Engineer: The target is the eukaryotic large ribosomal subunit protein uL29c: MALPDIKEVRNLSLAEIQNEIVLIKRQLFDLQFKKATKQNVKTHLFKHTRHRLAQLKFVQHEYQINKLN

The starting minibinder is: SKAEEVIKIVEKLAKENGLDNPEILESFKKNFTEAYEKNSSKKERIKAGSLVLVRFGQALVDAHDEDDDDDGYYERVFEVYQEFLKELKKIMN

The two are predicted to dock like this:
């Protein structure tokens, strides 16, 4: 599954980004839980999930900075 | 200048944390200097500088090779970015 371009994240509204962050955090927790219970987890999926979370968090912060006066 | 002070600290923190990509850092320096010079008030400079710092962090995330064996890279970029913001606000005050 291809990593989305940060330009695609910028097309999302703040509400959509907040929802996507919640979903990504759940996915990361599920991967961490599987690793902790010694289930098979592909390492590139961890890296991909963390990369996407970082993209979303930075765009979220950009929107928050733009709202400040 | 205050812009040079911020740039020096960002360079130092980036180097200390393995985030000193030379092309991205040069772009940050140019953009930060421009943002500082285009604005005159402390409040405007903090806001414009913060947006340049956000874009610096975004570029560091985008440039990272996902296959690189650095599990903490993405979290570290965000944590160090927050330090950049603290230093910006401190220096501009």
């Amino acid at each position: 599954m291809a990593l989305p371009d940060i330009k695609e994240v910028r097309n999302l509204s703040l509400a959509e980004i907040q929802n996507e962050i919640v979903l990504i955090k759940r996915q990361l927790f599920d991967l961490q839980f599987k690793k902790a219970t010694k289930q098979n987890v592909k390492t590139h999926l961890f890296k991909h999930t963390r990369h996407r979370l970082a993209q979303l968090k930075f765009v979220q912060h950009e929107y928050q900075i733009n709202k400040l006066n | 200048s205050k812009a040079e002070e911020v740039i020096k600290i960002v360079e130092k923190l980036a180097k200390e944390n393995g985030l000193d990509n030379p092309e991205i850092l040069e772009s940050f320096k140019k953009n930060f200097t421009e943002a500082y010079e285009k604005n005159s008030s402390k409040k405007e400079r903090i806001k414009a500088g913060s947006l340049v710092l956000v874009r610096f962090g975004q570029a560091l995330v985008d440039a990272h090779d996902e296959d690189d064996d650095d599990d903490g890279y993405y979290e570290r970029v965000f944590e160090v970015y927050q330090e950049f913001l603290k230093e910006l606000k401190k220096i501009m005050n």

Analyst: Every structure and binding effect here is inferred by computation, not observed.

Engineer: Assume we swap the binder's arginine 55 to leucine and phenylalanine 78 to histidine. Is binding predicted to drop?

Analyst: Yes, it's predicted to drop. Leucine cannot keep the arginine's salt bridge to target Glu62. Histidine hydrogen-bonds to target His61 but gives up the phenylalanine's packing against target Lys57, Phe58 and His61. Either loss could matter.

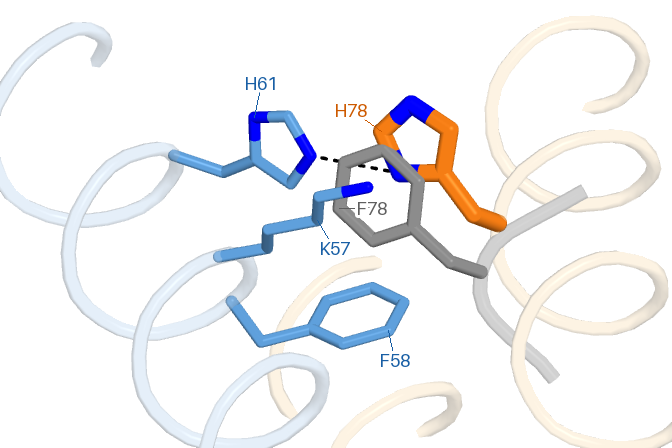
Phenylalanine 78 to histidine near target Lys57, Phe58 and His61, with the old side chain gray, the new orange and the target's residues blue. Throughout, dashed lines are the polar contacts of just the one model drawn; some don't hold up in repeat predictions, and the text doesn't count them.

Engineer: With serine 50 to threonine, glutamate 66 to lysine, aspartate 69 to glutamate and tyrosine 81 to tryptophan, would binding remain the same?

Analyst: No, it's predicted to fall sharply. Binder position 66 loses its hydrogen bond to target His51, and position 81 its bond to target His61, although tryptophan still packs there. The binder's Lys43 also releases target Asn69. No single swap can be blamed.

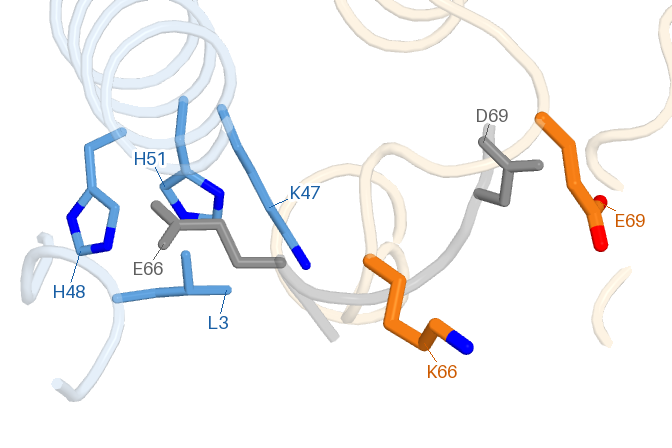
Glutamate 66 to lysine and aspartate 69 to glutamate, with target Lys47, His48 and His51.

Engineer: Is a variant with leucine 51 to phenylalanine, glutamate 66 to arginine, aspartate 67 to asparagine and tyrosine 74 to arginine worse than the incumbent?

Analyst: Yes, it's predicted to be worse. Binder Arg74 keeps the tyrosine's hydrogen bond to target His51, but loses target Ala54 and brings positive charge near target Lys47, probably a repulsion. Binder Phe51 also leaves target Ile65 and Asn66 for Glu62.

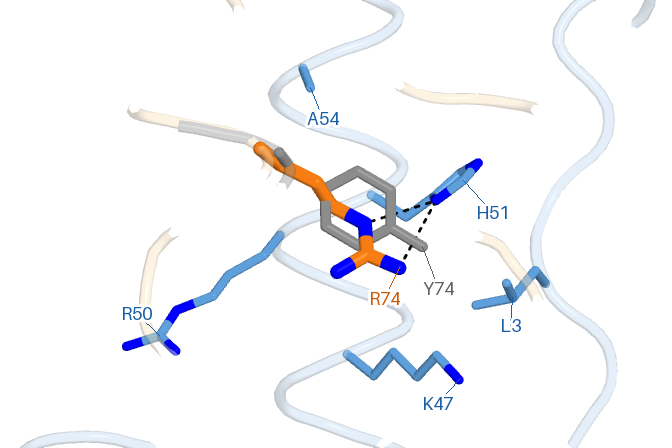
Tyrosine 74 to arginine, with target Lys47, Arg50, His51 and Ala54.

Engineer: Suppose we introduce valine 54 to lysine and glutamine 58 to histidine. Is binding expected to drop?

Analyst: Yes, steeply, and no reliable complex is predicted. In the incumbent, the valine rests against target His61, Glu62 and Ile65, and the glutamine against target Ile6 and Phe58. A long, charged lysine and a rigid ring may fit those spaces poorly.

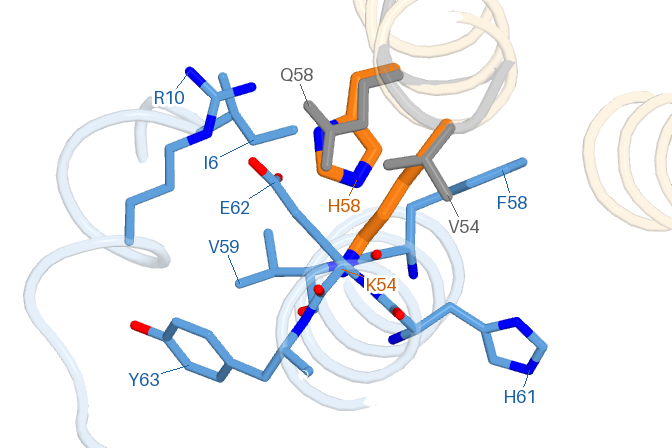
Glutamine 58 to histidine and valine 54 to lysine, laid onto the incumbent's pose near target Ile6, Phe58 and Glu62.

Engineer: If lysine 47 to glutamate and phenylalanine 78 to tyrosine were the only differences, would binding hold?

Analyst: No, it's predicted to decrease. The binder's lysine hydrogen-bonds to the backbone of target Asn66 and Leu68, whereas glutamate, unable to donate such bonds, only grazes that region. The tyrosine gains a hydrogen bond to target His61 but loses target Lys57.

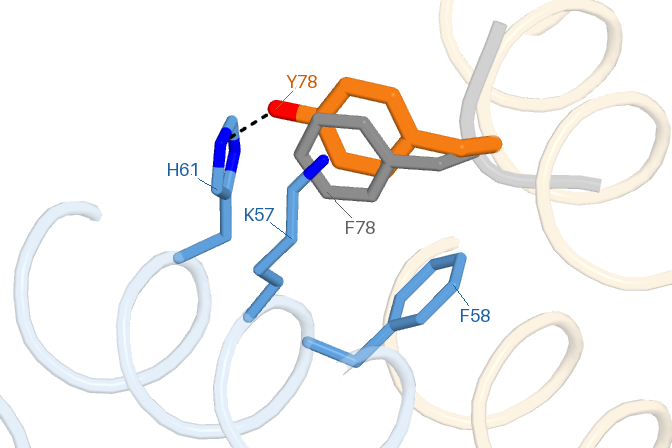
Phenylalanine 78 to tyrosine, with target Lys57, Phe58 and His61.

Engineer: Is the variant with glutamine 58 to leucine and glutamate 66 to lysine a worse binder?

Analyst: No, it's predicted to be better, and it becomes the incumbent. Leucine surrenders hydrogen bonds to target Arg10 and Glu62 but packs against target Ile6, Gln55 and Phe58, suggesting this patch suits a hydrophobic side chain. Binder Lys66 bonds through backbone to target Lys47, and binder Asp62 takes over hydrogen bonding to target His51. That lysine also appeared in a much weaker variant, so leucine is the likelier contributor, though it isn't isolated.

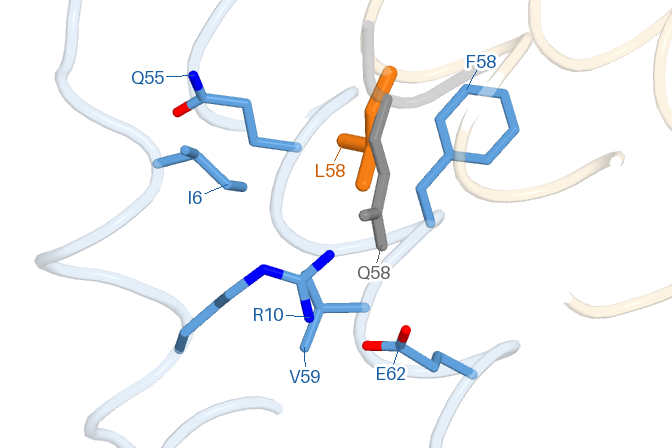
Glutamine 58 to leucine, with target Ile6, Arg10, Gln55, Phe58 and Glu62.

Engineer: Assume lysine 47 to arginine, aspartate 65 to histidine, lysine 66 to arginine and aspartate 67 to asparagine. Is binding predicted to drop?

Analyst: No, it's predicted to stay about level, so the incumbent stands. Binder Arg47 trades packing on target Ile65 for contact with target Asn69 and hydrogen-bonds to target Asn66. That may offset the backbone bonds to target Lys47 that binder positions 65 and 66 lose.

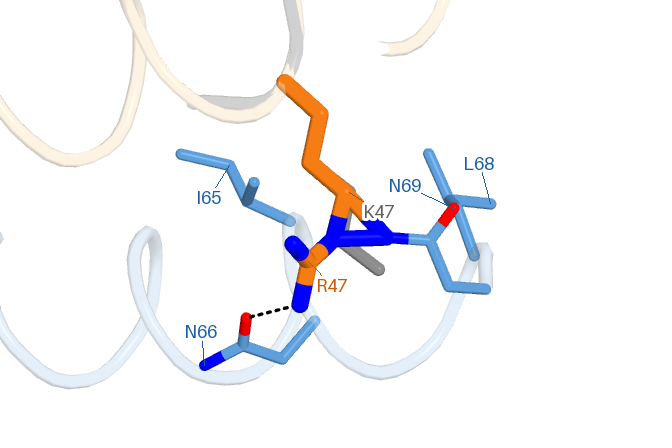
Lysine 47 to arginine, with target Ile65, Asn66, Leu68 and Asn69.

Engineer: With only valine 61 to isoleucine and phenylalanine 78 to tyrosine, would binding remain the same?

Analyst: No, it's predicted to decrease. The larger isoleucine adds target Gln55 to the valine's contacts, but tyrosine loses target His61, and binder Asp65 loses its backbone bond to target Lys47. Those losses may outweigh the extra packing.

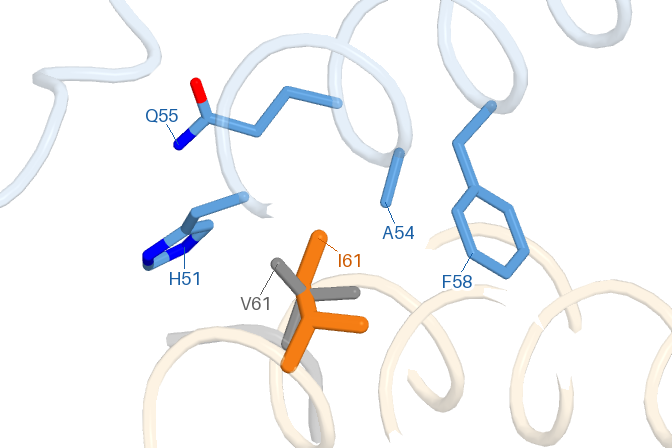
Valine 61 to isoleucine, with target His51, Ala54, Gln55 and Phe58.

Engineer: Is a variant with valine 61 to isoleucine, aspartate 65 to lysine, aspartate 69 to proline and phenylalanine 78 to tyrosine worse?

Analyst: No, it's predicted to be better, and all four swaps carry forward. Where Asp69 had no stable contact, the binder's proline packs against target Lys35, Thr43 and Phe46 and bonds through backbone to target Arg50. Binder Asp70 gains a salt bridge to target Lys35, and binder Tyr74 a hydrogen bond to target Lys47.

Since the isoleucine and tyrosine fared worse without them, the two loop swaps make the difference. Binder Lys65 only brushes the target, so I infer that proline matters more, perhaps by stiffening the loop.

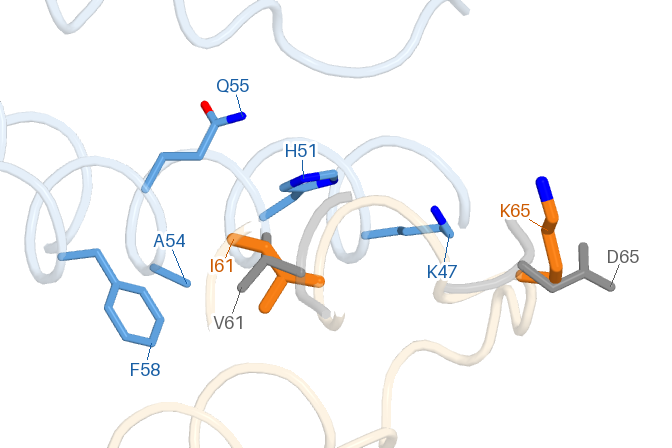
Valine 61 to isoleucine and aspartate 65 to lysine, with target Lys47, His51, Ala54 and Gln55.

Engineer: Suppose we add leucine 51 to histidine, glycine 57 to serine, isoleucine 61 to leucine and histidine 64 to phenylalanine. Is binding expected to drop?

Analyst: Yes, a large drop is predicted. Binder position 64 loses its backbone bond to target Lys47, as Tyr74 loses its own bond there, and binder Leu61 trades target Gln55 for Phe58. Yet binder His51 and Ser57 gain contacts, so the contacts don't fully explain the size.

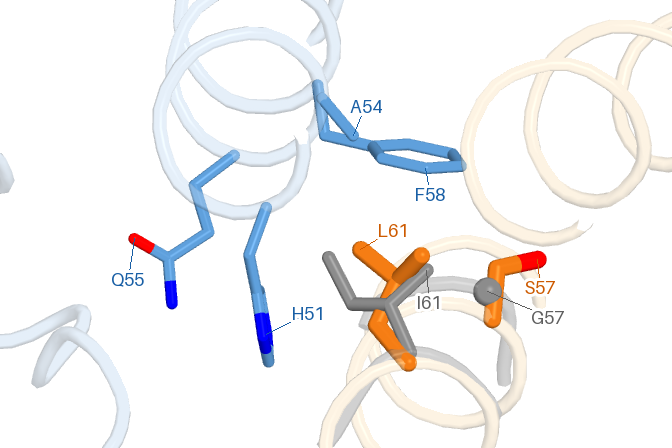
Isoleucine 61 to leucine and glycine 57 to serine, with target His51, Ala54, Gln55 and Phe58.

Engineer: With leucine 58 to glutamate, aspartate 62 to asparagine, proline 69 to aspartate and tyrosine 81 to histidine, would binding stay the same?

Analyst: No, it's predicted to fall a long way. The glutamate forms a salt bridge with target Arg10 but sits near the like-charged target Glu62. The asparagine loses the hydrogen bond to target His51. Without proline, the binder's loop releases target Lys35, Thr43 and Phe46, which fits the idea that proline anchors it.

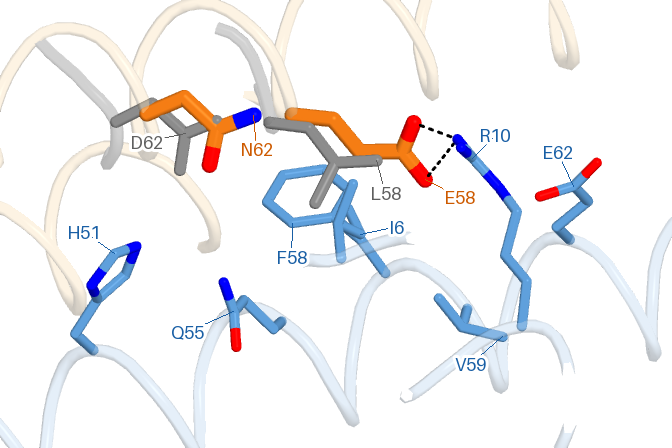
Leucine 58 to glutamate and aspartate 62 to asparagine, with target Arg10, His51, Phe58 and Glu62.

Engineer: Is a variant with valine 54 to isoleucine, leucine 58 to histidine, tyrosine 74 to phenylalanine and tyrosine 81 to leucine worse?

Analyst: Yes, it's predicted to be far worse, with no dependable binding arrangement. The incumbent's tyrosines hydrogen-bond to target Lys47 and His61, which neither replacement side chain can do. The other swaps may disturb packing around target Phe58.

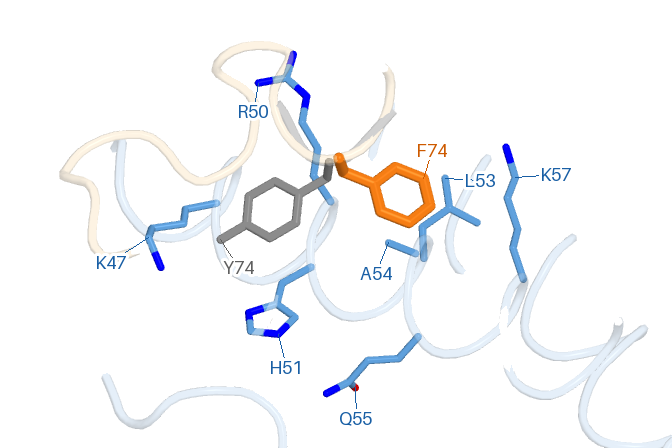
Tyrosine 74 to phenylalanine, laid onto the incumbent's pose near target Lys47, Arg50, His51 and Ala54.

Engineer: Assume lysine 47 to leucine, leucine 58 to phenylalanine, aspartate 68 to glutamate and aspartate 71 to asparagine. Is binding predicted to drop?

Analyst: Yes, it's predicted to drop heavily, and the binder's placement becomes uncertain. Phenylalanine may be too bulky where leucine meets target Gln55 and Phe58, though the swaps also alter binder residues touching target Ile65, Asn66 and Arg50.

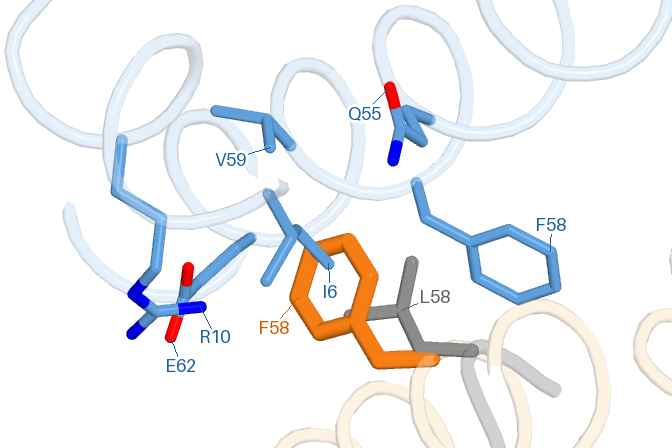
Leucine 58 to phenylalanine, with target Ile6, Gln55 and Phe58.

Engineer: With leucine 51 to aspartate, valine 54 to alanine, leucine 58 to glutamine and isoleucine 61 to leucine, would binding hold?

Analyst: No, it's predicted to decline greatly, without a convincing complex. These binder residues form a hydrophobic stripe along one helix, running from target Ile65 past Phe58 to His51. Making it smaller and more polar probably weakens that seam.

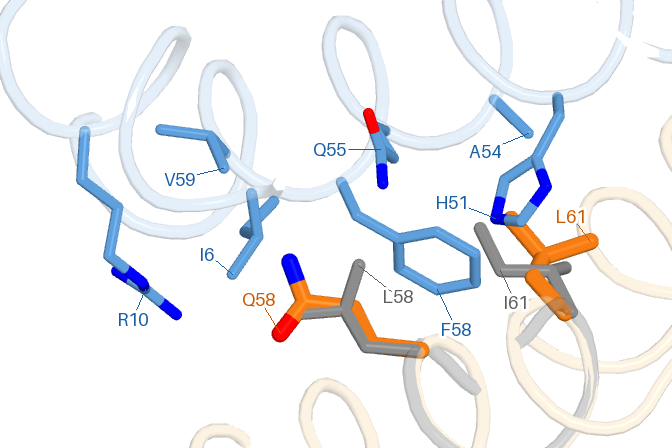
Leucine 58 to glutamine and isoleucine 61 to leucine, laid onto the incumbent's pose near target His51, Gln55 and Phe58.

Engineer: Is the variant with lysine 66 to arginine and aspartate 67 to asparagine worse?

Analyst: No, they're predicted to be comparable, and the incumbent stays. Either side chain at binder position 66 only skims target Lys47. Asparagine keeps the aspartate's packing there and loses target His44, apparently at little cost.

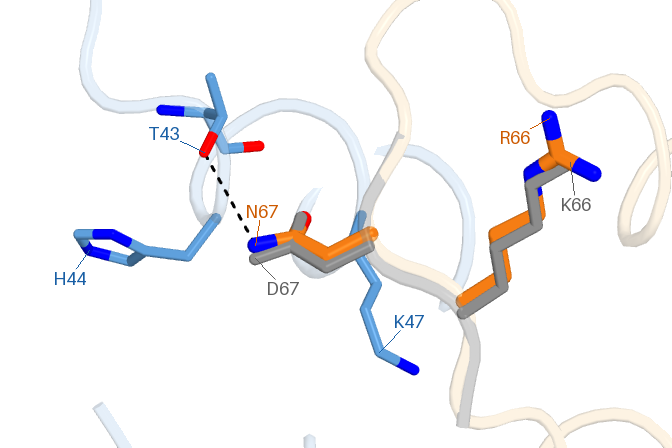
Aspartate 67 to asparagine and lysine 66 to arginine, with target Thr43, His44 and Lys47.

Engineer: Suppose we introduce valine 54 to proline, aspartate 67 to tyrosine, tyrosine 74 to valine and tyrosine 78 to glycine. Is binding expected to drop?

Analyst: Yes, a severe drop is predicted, with no trustworthy fit. Proline and glycine tend to destabilize helices, and the binder loses the rings that cover target Arg50, His51, Lys57 and Phe58.

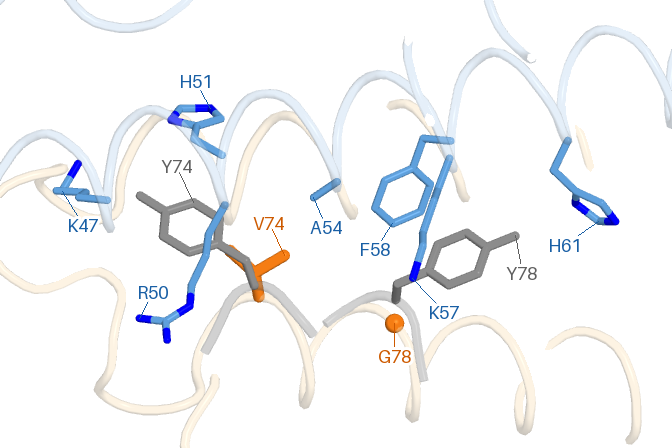
Tyrosine 74 to valine and tyrosine 78 to glycine, laid onto the incumbent's pose near target Arg50, His51, Lys57 and Phe58.

Engineer: Which design is best overall?

Analyst: The incumbent, which has a confidently modelled interface and is predicted to bind far better than the start. It carries Leu58, Ile61, Lys65, Lys66, Pro69 and Tyr78, and reads: SKAEEVIKIVEKLAKENGLDNPEILESFKKNFTEAYEKNSSKKERIKAGSLVLVRFGLALIDAHKKDDPDDGYYERVYEVYQEFLKELKKIMN

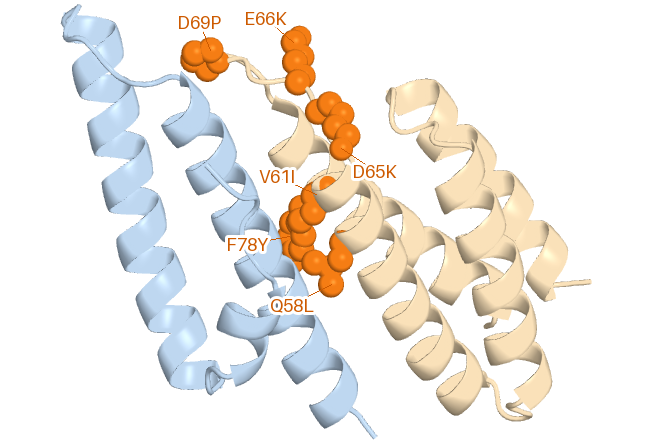
The final complex, with the target pale blue, the binder pale orange and side chains that differ from the start as orange spheres.

Engineer: What does this target want from a binder?

Analyst: The predictions favor an aliphatic stripe of binder Leu51, Val54, Leu58 and Ile61 along the target helix from His51 to Ile65. Beside it, they favor aromatic rings at binder positions 78 and 81 against target Phe58, and hydrogen bonding from binder Tyr74, Tyr81 and Asp62 to target Lys47, His61 and His51, respectively. In the binder's loop, they favor Pro69 against target Phe46 and Asp70 paired with target Lys35. Lysine or arginine suits binder position 47, while positions 66 and 67 tolerate conservative swaps.

They disfavor charged residues in the stripe, rings at binder position 58, an acid at 47, loss of the tyrosines, and helix breakers. Every variant combines swaps, so these preferences are inferences that depend on the surrounding residues.